Q: What chemical problem does this site pose for a binder?

A: The target, a DUF3800 domain-containing protein from Pseudonocardiaceae, presents nonpolar side chains among charged ones, alongside loops with exposed backbone. A binder has to cover the greasy parts while giving partners to the polar groups it buries. The structures and binding changes described here are computational predictions, not observations.

Q: These are the starting sequences.

Target: MTVHAFVDESRRNDTYLLAVAVIQPQDLTRLRKHLRGLLLPGQRELRFHKEKPARRRLLLASVVKFDFRVDVYRSGCRSSEEAARQKCLARATGDLLDLRMGRLVLDSRSGRDRIDQLTIQRVLADRPRRDEVAYEHWDSTSEPLLWTADLAAWCFGAGGDWARRAAPVLGAVIDVK

Starting minibinder: MLSEENKAWIRLLAPPNRAKTDPDASEEEIHALVMVKMAFKGLSEEEAEEAFRLVMEIRRELQ

The predicted pose of the binder on its target:
Amino acid sequence: MTVHAFVDESRRNDTYLLAVAVIQPQDLTRLRKHLRGLLLPGQRELRFHKEKPARRRLLLASVVKFDFRVDVYRSGCRSSEEAARQKCLARATGDLLDLRMGRLVLDSRSGRDRIDQLTIQRVLADRPRRDEVAYEHWDSTSEPLLWTADLAAWCFGAGGDWARRAAPVLGAVIDVK
Amino acid sequence: MLSEENKAWIRLLAPPNRAKTDPDASEEEIHALVMVKMAFKGLSEEEAEEAFRLVMEIRRELQ
Repeated sequence: MTVHAFVDESRRNDTYLLAVAVIQPQDLTRLRKHLRGLLLPGQRELRFHKEKPARRRLLLASVVKFDFRVDVYRSGCRSSEEAARQKCLARATGDLLDLRMGRLVLDSRSGRDRIDQLTIQRVLADRPRRDEVAYEHWDSTSEPLLWTADLAAWCFGAGGDWARRAAPVLGAVIDVK
Repeated sequence: MLSEENKAWIRLLAPPNRAKTDPDASEEEIHALVMVKMAFKGLSEEEAEEAFRLVMEIRRELQ
């Protein structure tokens, strides 16, 4: 069995969050179609923090009915946000290989995708299935499945009622030292 | 019958998935959630009930 992973980040004060949406291949097309159908006229992507509260509630209610999970990796980032990201990404990549990940998709960051690629390559170097894993950077307007990670990260970070509404898709919270 | 692939999915991800294995969630709450999610996957009611039984089995093992 293979899973696909979709990665996005969030930051709250001195805490870096890496959200990893884990989705079965059989559900990808239906969920993409649903997510694109949620766009307002002229909107090219969902950015959950930019939505009004009433719309956030509507989006959550529909998306949490899908069978996927989002794991959250968190690390302190006071000294370096990039170091926190790379530690979270390294841990997440290892965990995903244990889940038999076949495809890892990250939200592209201008000028920084190579850093991610080097971290992923280092984690893969010691693994027997390294040649069976694809890792790709995509613009978020081109891959709606990244919006599921964005949505979950925002809700987890906001806490309270937002985290409760997202709970059906929130998975593990992993503190990365 | 629930496919081996879907059984593997449930086993592989169930422990971290709070909504499926939350120790504070009632059996009724878990059942409703599993039935909705399996319907999304296009599974029959019978297959969704089988998925629910597997989730409850995993939950008992975690206790």

Taking the starting design as the template, would mutating binder proline 16 to glutamine be a step backward?

A: No, a predicted step forward, and this variant becomes the template. Pro16, in the first helix, lies against target Arg69 and Ala172. Gln16 keeps Arg69, while binder Asn17 gains a hydrogen bond to the backbone of target Pro168, and binder Arg18 and Ala19 reach target Leu170 and Ala167. Removing the rigid proline may let that stretch settle against the target.

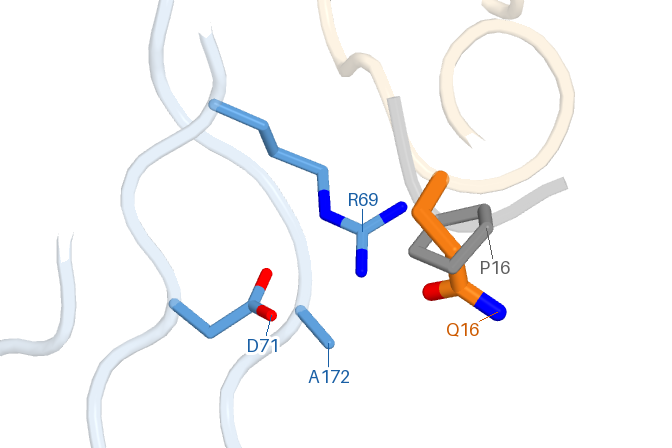
Proline 16 to glutamine beside target Arg69, Asp71 and Ala172, with the old side chain gray, the new one orange and target residues blue. Throughout, dashed lines are the polar contacts of just the one model drawn; the text counts only contacts that most of the models share.

Q: Is leucine 33 to tyrosine harmful or helpful?

A: Harmful, the prediction suggests. In the second helix, Leu33 rests on target Pro168. Tyrosine hydrogen-bonds to that proline's backbone instead, but binder Arg18 loses Leu170 and Ala19 loses Ala167. The bulky ring may displace the binder's loop.

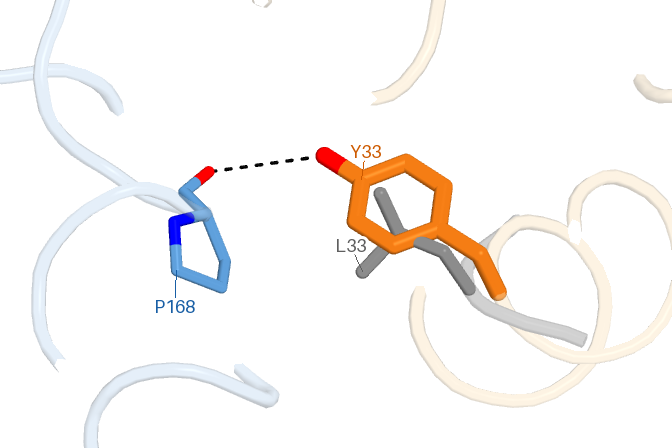
Leucine 33 to tyrosine beside target Pro168.

Q: Assuming the leucine 13 to isoleucine variant were built, would it beat the template?

A: Most likely, yes, by the prediction, so it is carried forward. Both side chains lean on target Arg69 from the first helix, but Ile13 adds a hydrogen bond to it through its backbone. The altered branching perhaps seats the helix differently.

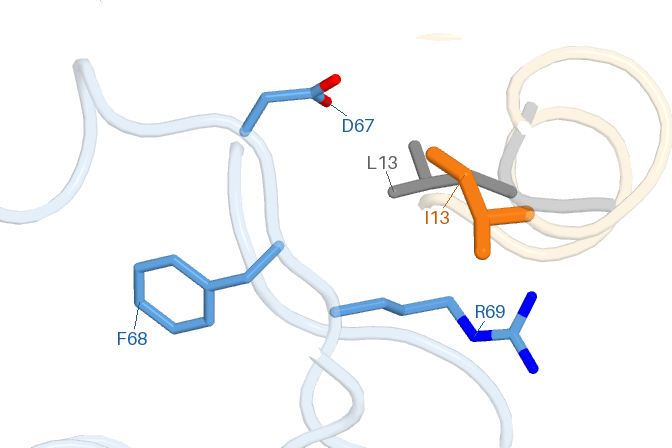
Leucine 13 to isoleucine near target Asp67, Phe68 and Arg69.

Q: Would asparagine 6 to aspartate, with lysine 41 to arginine, be a step backward?

A: Yes, predicted binding worsens sharply. Asn6, early in the first helix, hydrogen-bonds to target Gln24, whereas Asp6 only grazes Gln26. Lys41, in the second helix, forms salt bridges with target Asp27 and Asp67, and arginine keeps only the one to Asp27. Either mutation could be responsible.

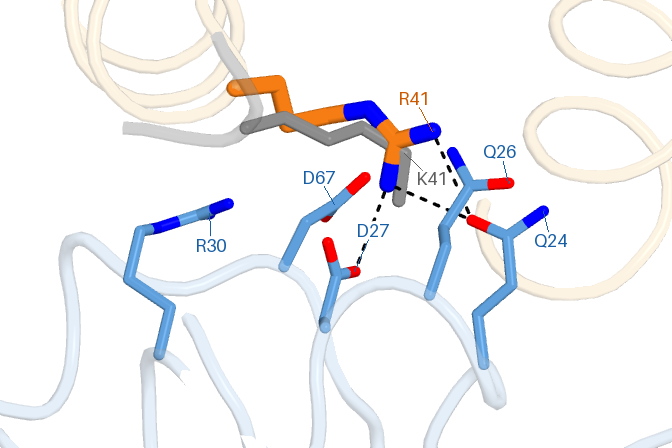
Lysine 41 to arginine among target Gln24, Gln26, Asp27, Arg30 and Asp67.

Q: Is asparagine 6 to alanine, with leucine 33 to phenylalanine, harmful or helpful?

A: Very harmful, in the model. Alanine has no polar side chain to offer target Gln24. Phe33 still meets Pro168, but binder Ala19 loses its backbone hydrogen bond to Ala167. This echoes the loop disturbance with tyrosine, though the blame cannot be divided.

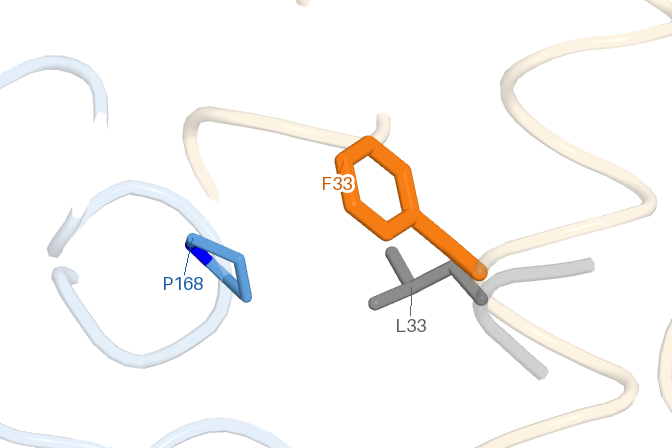
Leucine 33 to phenylalanine beside target Pro168.

Q: Assuming lysine 41 to arginine were built alone, would it beat the template?

A: Probably not; it is predicted to fall far short. Arginine keeps both salt bridges and the hydrogen bond to target Gln24, yet its backbone bond to Arg30 goes, as does binder Asn6's bond to Gln24. Charge alone seems insufficient, and the broader guanidinium group may fit this polar cluster poorly.

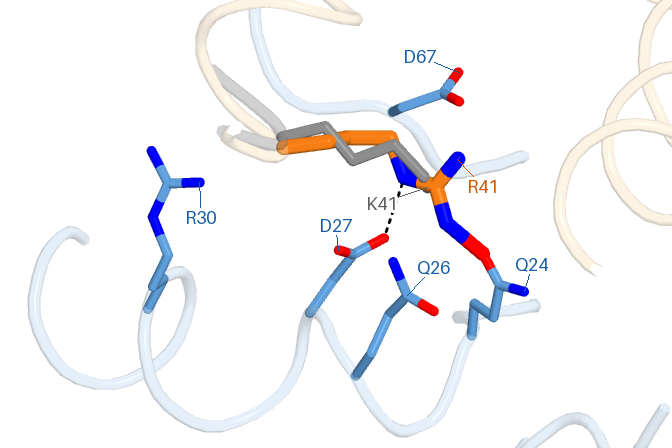
Lysine 41 to arginine as a single mutation, with target Gln24, Gln26, Asp27, Arg30 and Asp67.

Q: Would isoleucine 13 to asparagine, with phenylalanine 40 to asparagine, be a step backward?

A: No, the prediction is a step forward, and both mutations enter the template. Asn13 stays against target Arg69 without the backbone bond. In the second helix, Phe40 lies against target Lys65 and Phe66; Asn40 keeps Phe66 and hydrogen-bonds to the Lys65 backbone. Binder Trp9 also reaches Phe68. An amide plausibly suits exposed backbone, but neither mutation can take sole credit.

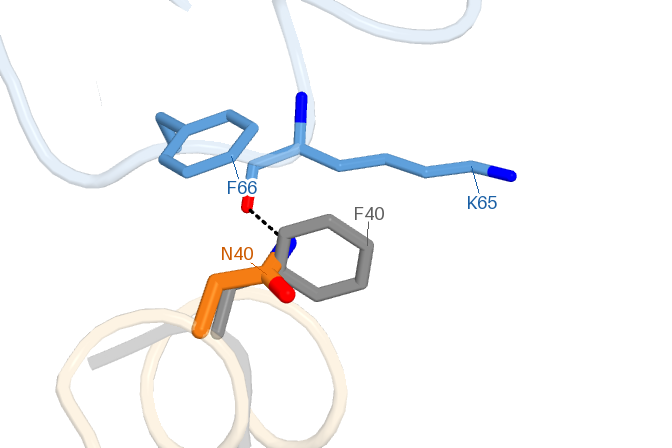
Phenylalanine 40 to asparagine beside target Lys65 and Phe66.

Q: Is alanine 19 to threonine harmful or helpful?

A: Neither, apparently: predicted binding holds level, and the template stays. In the binder's loop, Ala19 nestles against target Ala167 and Pro168 and bonds to Ala167 backbone to backbone. Threonine only brushes them, and the contacts do not explain why that costs so little.

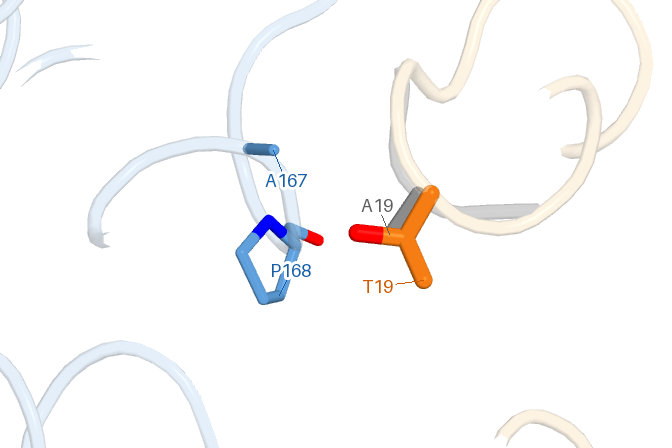
Alanine 19 to threonine beside target Ala167 and Pro168.

Q: Assuming arginine 18 to glutamate were built together with lysine 37 to valine, would that beat the template?

A: Probably not; it is expected to fall far short, and the model cannot place this variant reliably. In the template, the loop's Arg18 hydrogen-bonds to the backbone of target Leu170 and Gly171, and the second helix's Lys37 to that of Phe66 and Pro168. Glutamate reverses a charge and valine lacks lysine's reach and amine, so either could matter.

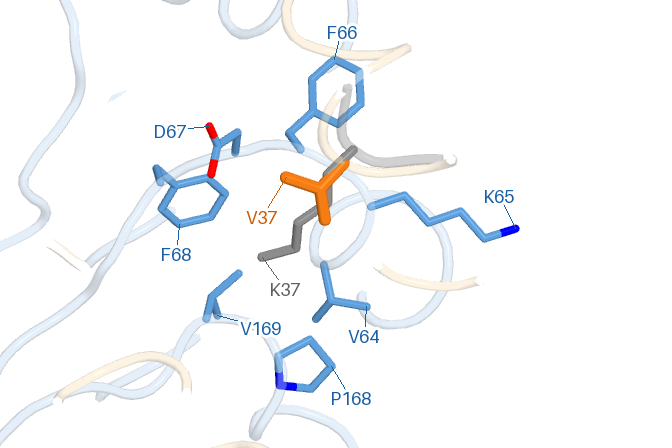
Lysine 37 to valine, with the variant laid onto the earlier pose, near target Val64 to Val169.

Q: Would tryptophan 9 to asparagine, again with lysine 37 to valine, be a step backward?

A: Yes, computed binding worsens greatly. From the first helix, Trp9 covers target Met1, Val3, Val22 and Phe68 and hydrogen-bonds to Asp67. Asn9 bonds to Gln24 and Asp67 but abandons the nonpolar patch. Val37 still touches Lys65 and Asp67 but loses lysine's hydrogen bonds. Both losses probably hurt, though neither is isolated.

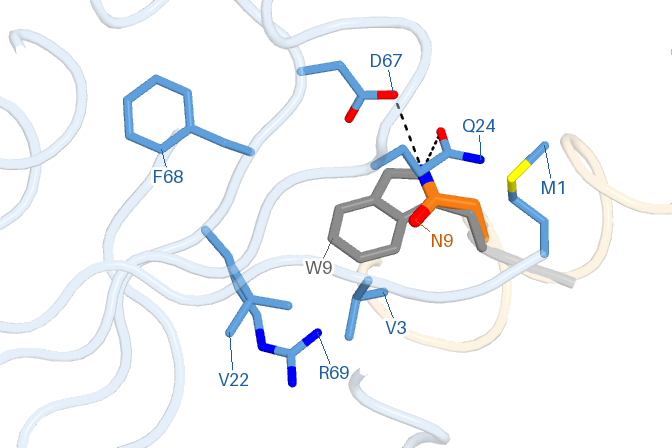
Tryptophan 9 to asparagine among target Met1, Val3, Val22, Gln24, Asp67, Phe68 and Arg69.

Q: Is arginine 18 to aspartate harmful or helpful?

A: Harmful, as modelled. Arg18 lies along target Ala167 and Leu170, whereas the short, acidic Asp18 finds no lasting partner. Binder Ala19 loses its contacts too, suggesting that arginine helps hold the loop in place.

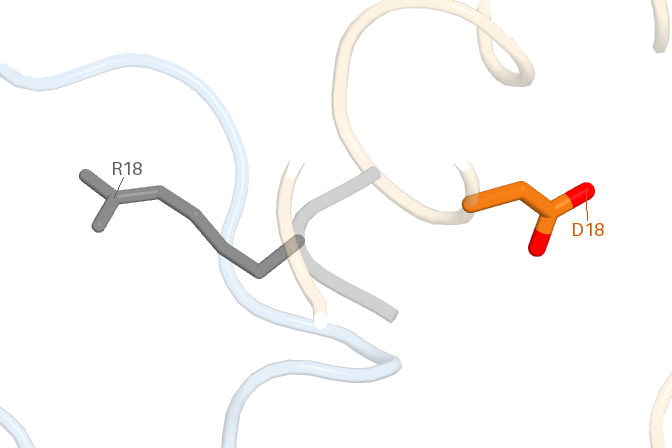
Arginine 18 to aspartate, with the old binder laid onto the new pose and no target residue close enough to draw.

Q: Assuming the glutamine 16 to histidine variant were built, would it beat the template?

A: Probably not; they are predicted to be even, so glutamine stays. In this template Gln16 only skims target Arg69 and the stretch from Leu170 to Ala172, and histidine does likewise. That fits the idea that the earlier gain came from removing proline.

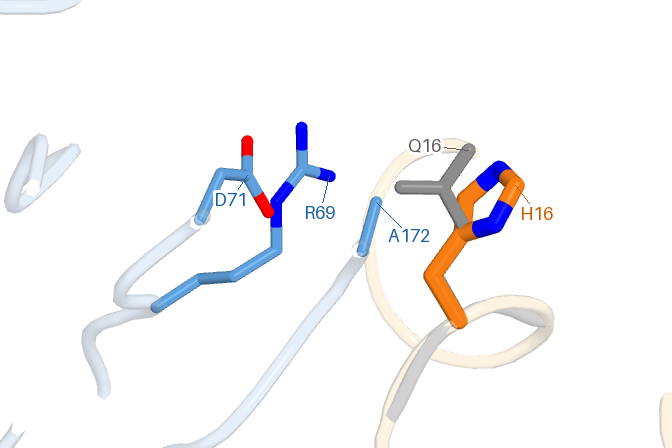
Glutamine 16 to histidine near target Arg69, Asp71 and Ala172.

Q: Would arginine 18 to phenylalanine be a step backward?

A: Yes, modelled binding worsens. Phe18 keeps none of arginine's hold on target Ala167, Leu170 and Gly171, and binder Ala19 loses its backbone bond. Since an uncharged ring also falls short, the position seems to favor arginine's flexible reach and hydrogen-bond donors.

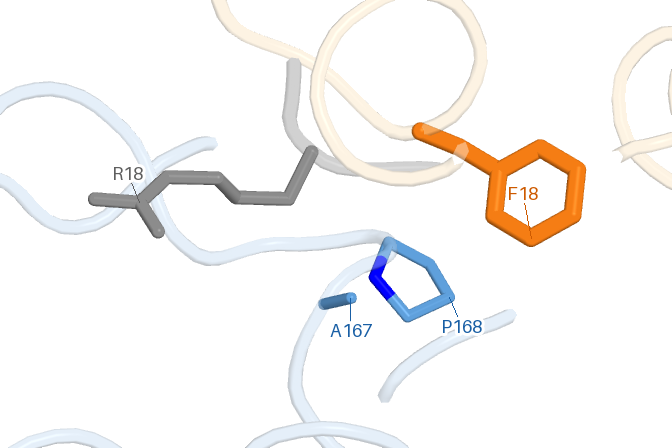
Arginine 18 to phenylalanine, with the old binder laid onto the new pose, near target Ala167 and Pro168.

Q: Is asparagine 40 to methionine, with lysine 41 to leucine, harmful or helpful?

A: Severely harmful, by the prediction, with no trustworthy arrangement of the complex. These nonpolar side chains cannot replace Asn40's hydrogen bond to target Lys65 or Lys41's salt bridges to Asp27 and Asp67. That is a likely cause, though each mutation's share is unknown.

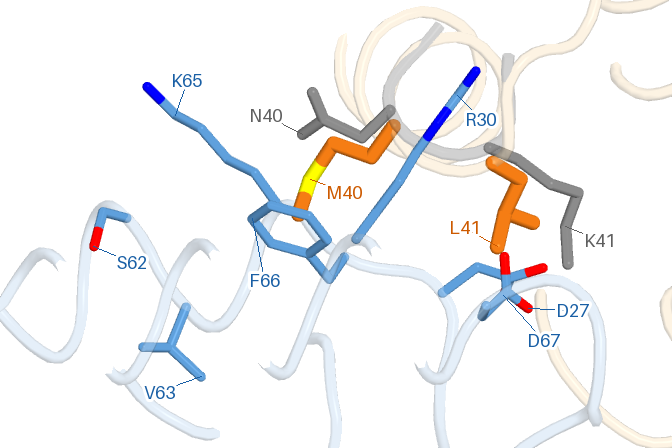
Asparagine 40 to methionine and lysine 41 to leucine, laid onto the earlier pose, near target Asp27, Arg30, Lys65, Phe66 and Asp67.

Q: Assuming the methionine 38 to leucine variant were built, would it beat the template?

A: Probably not; the prediction has them level, and methionine stays. Met38, in the second helix, touches target Asp67, while leucine makes no consistent contact. A nonpolar touch on a charged residue may be worth little.

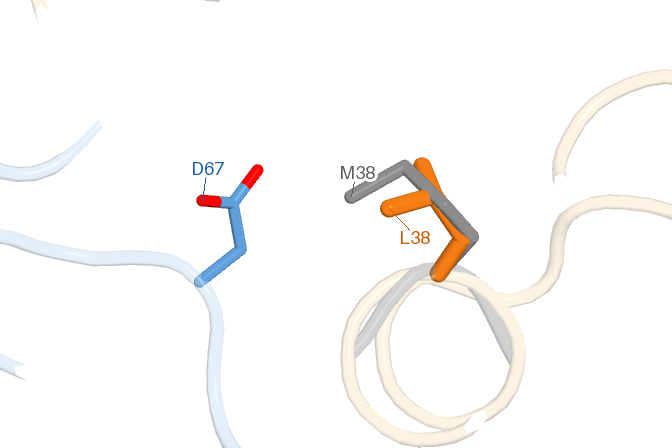
Methionine 38 to leucine near target Asp67.

Q: Would leucine 12 to histidine be a step backward?

A: No, more like standing still in predicted binding, so leucine remains. Both sit against target Met1 and Leu99 from the first helix. A hydrogen bond to Arg69 persists, now through histidine's side chain instead of the backbone, so the exchange looks roughly equal.

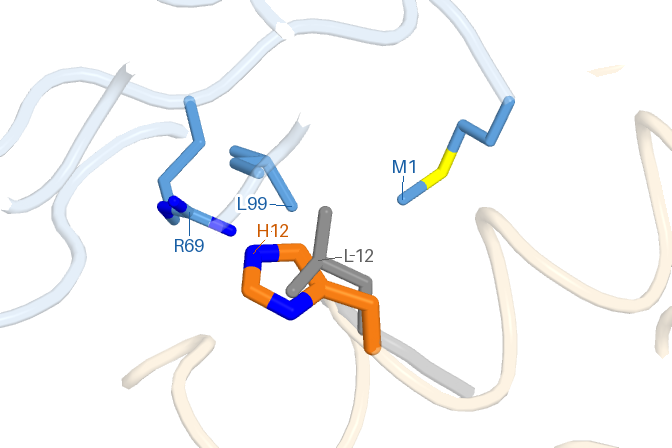
Leucine 12 to histidine among target Met1, Arg69 and Leu99.

Q: Is leucine 33 to glutamate harmful or helpful?

A: Neither, the model indicates, and the template is unchanged. Glu33 still rests on target Pro168, although binder Lys37 loses some contacts. Set beside the aromatic variants, this suggests the position tolerates charge better than a bulky ring.

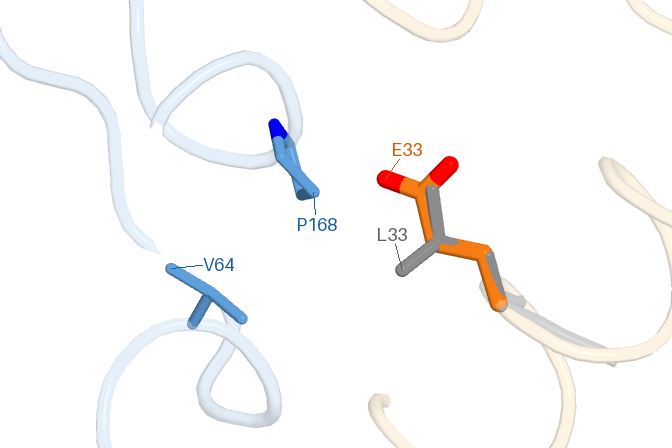
Leucine 33 to glutamate near target Val64 and Pro168.

Q: Which design is best overall?

A: The one carrying proline 16 to glutamine, leucine 13 to asparagine (by way of isoleucine) and phenylalanine 40 to asparagine. It is predicted to bind far better than the start, with a confidently modelled interface.

Final minibinder: MLSEENKAWIRLNAPQNRAKTDPDASEEEIHALVMVKMANKGLSEEEAEEAFRLVMEIRRELQ

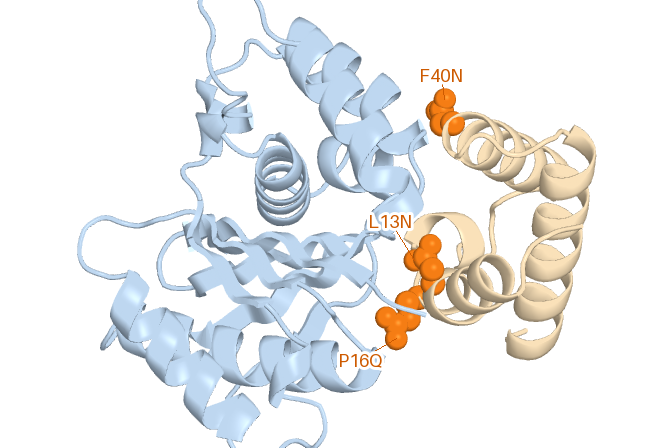
The whole final complex, with the target pale blue, the binder pale orange and side chains that differ from the start as orange spheres.

Q: What does this target want from a binder?

A: The predictions favor lysine at binder position 41, between target Asp27 and Asp67, and arginine at 18, along target Ala167, Leu170 and Gly171. They also favor a large aromatic at 9 over the nonpolar patch, a long hydrogen-bond donor at 37 for the target's loop backbone, and small amides at 6, 13 and 40, although that evidence comes from paired mutations. Positions 12, 19 and 38 tolerate the replacements tried, and 16 takes glutamine or histidine. The predictions argue against proline at 16, aromatic rings at 33, acidic or aromatic residues at 18, and even the conservative change to arginine at 41.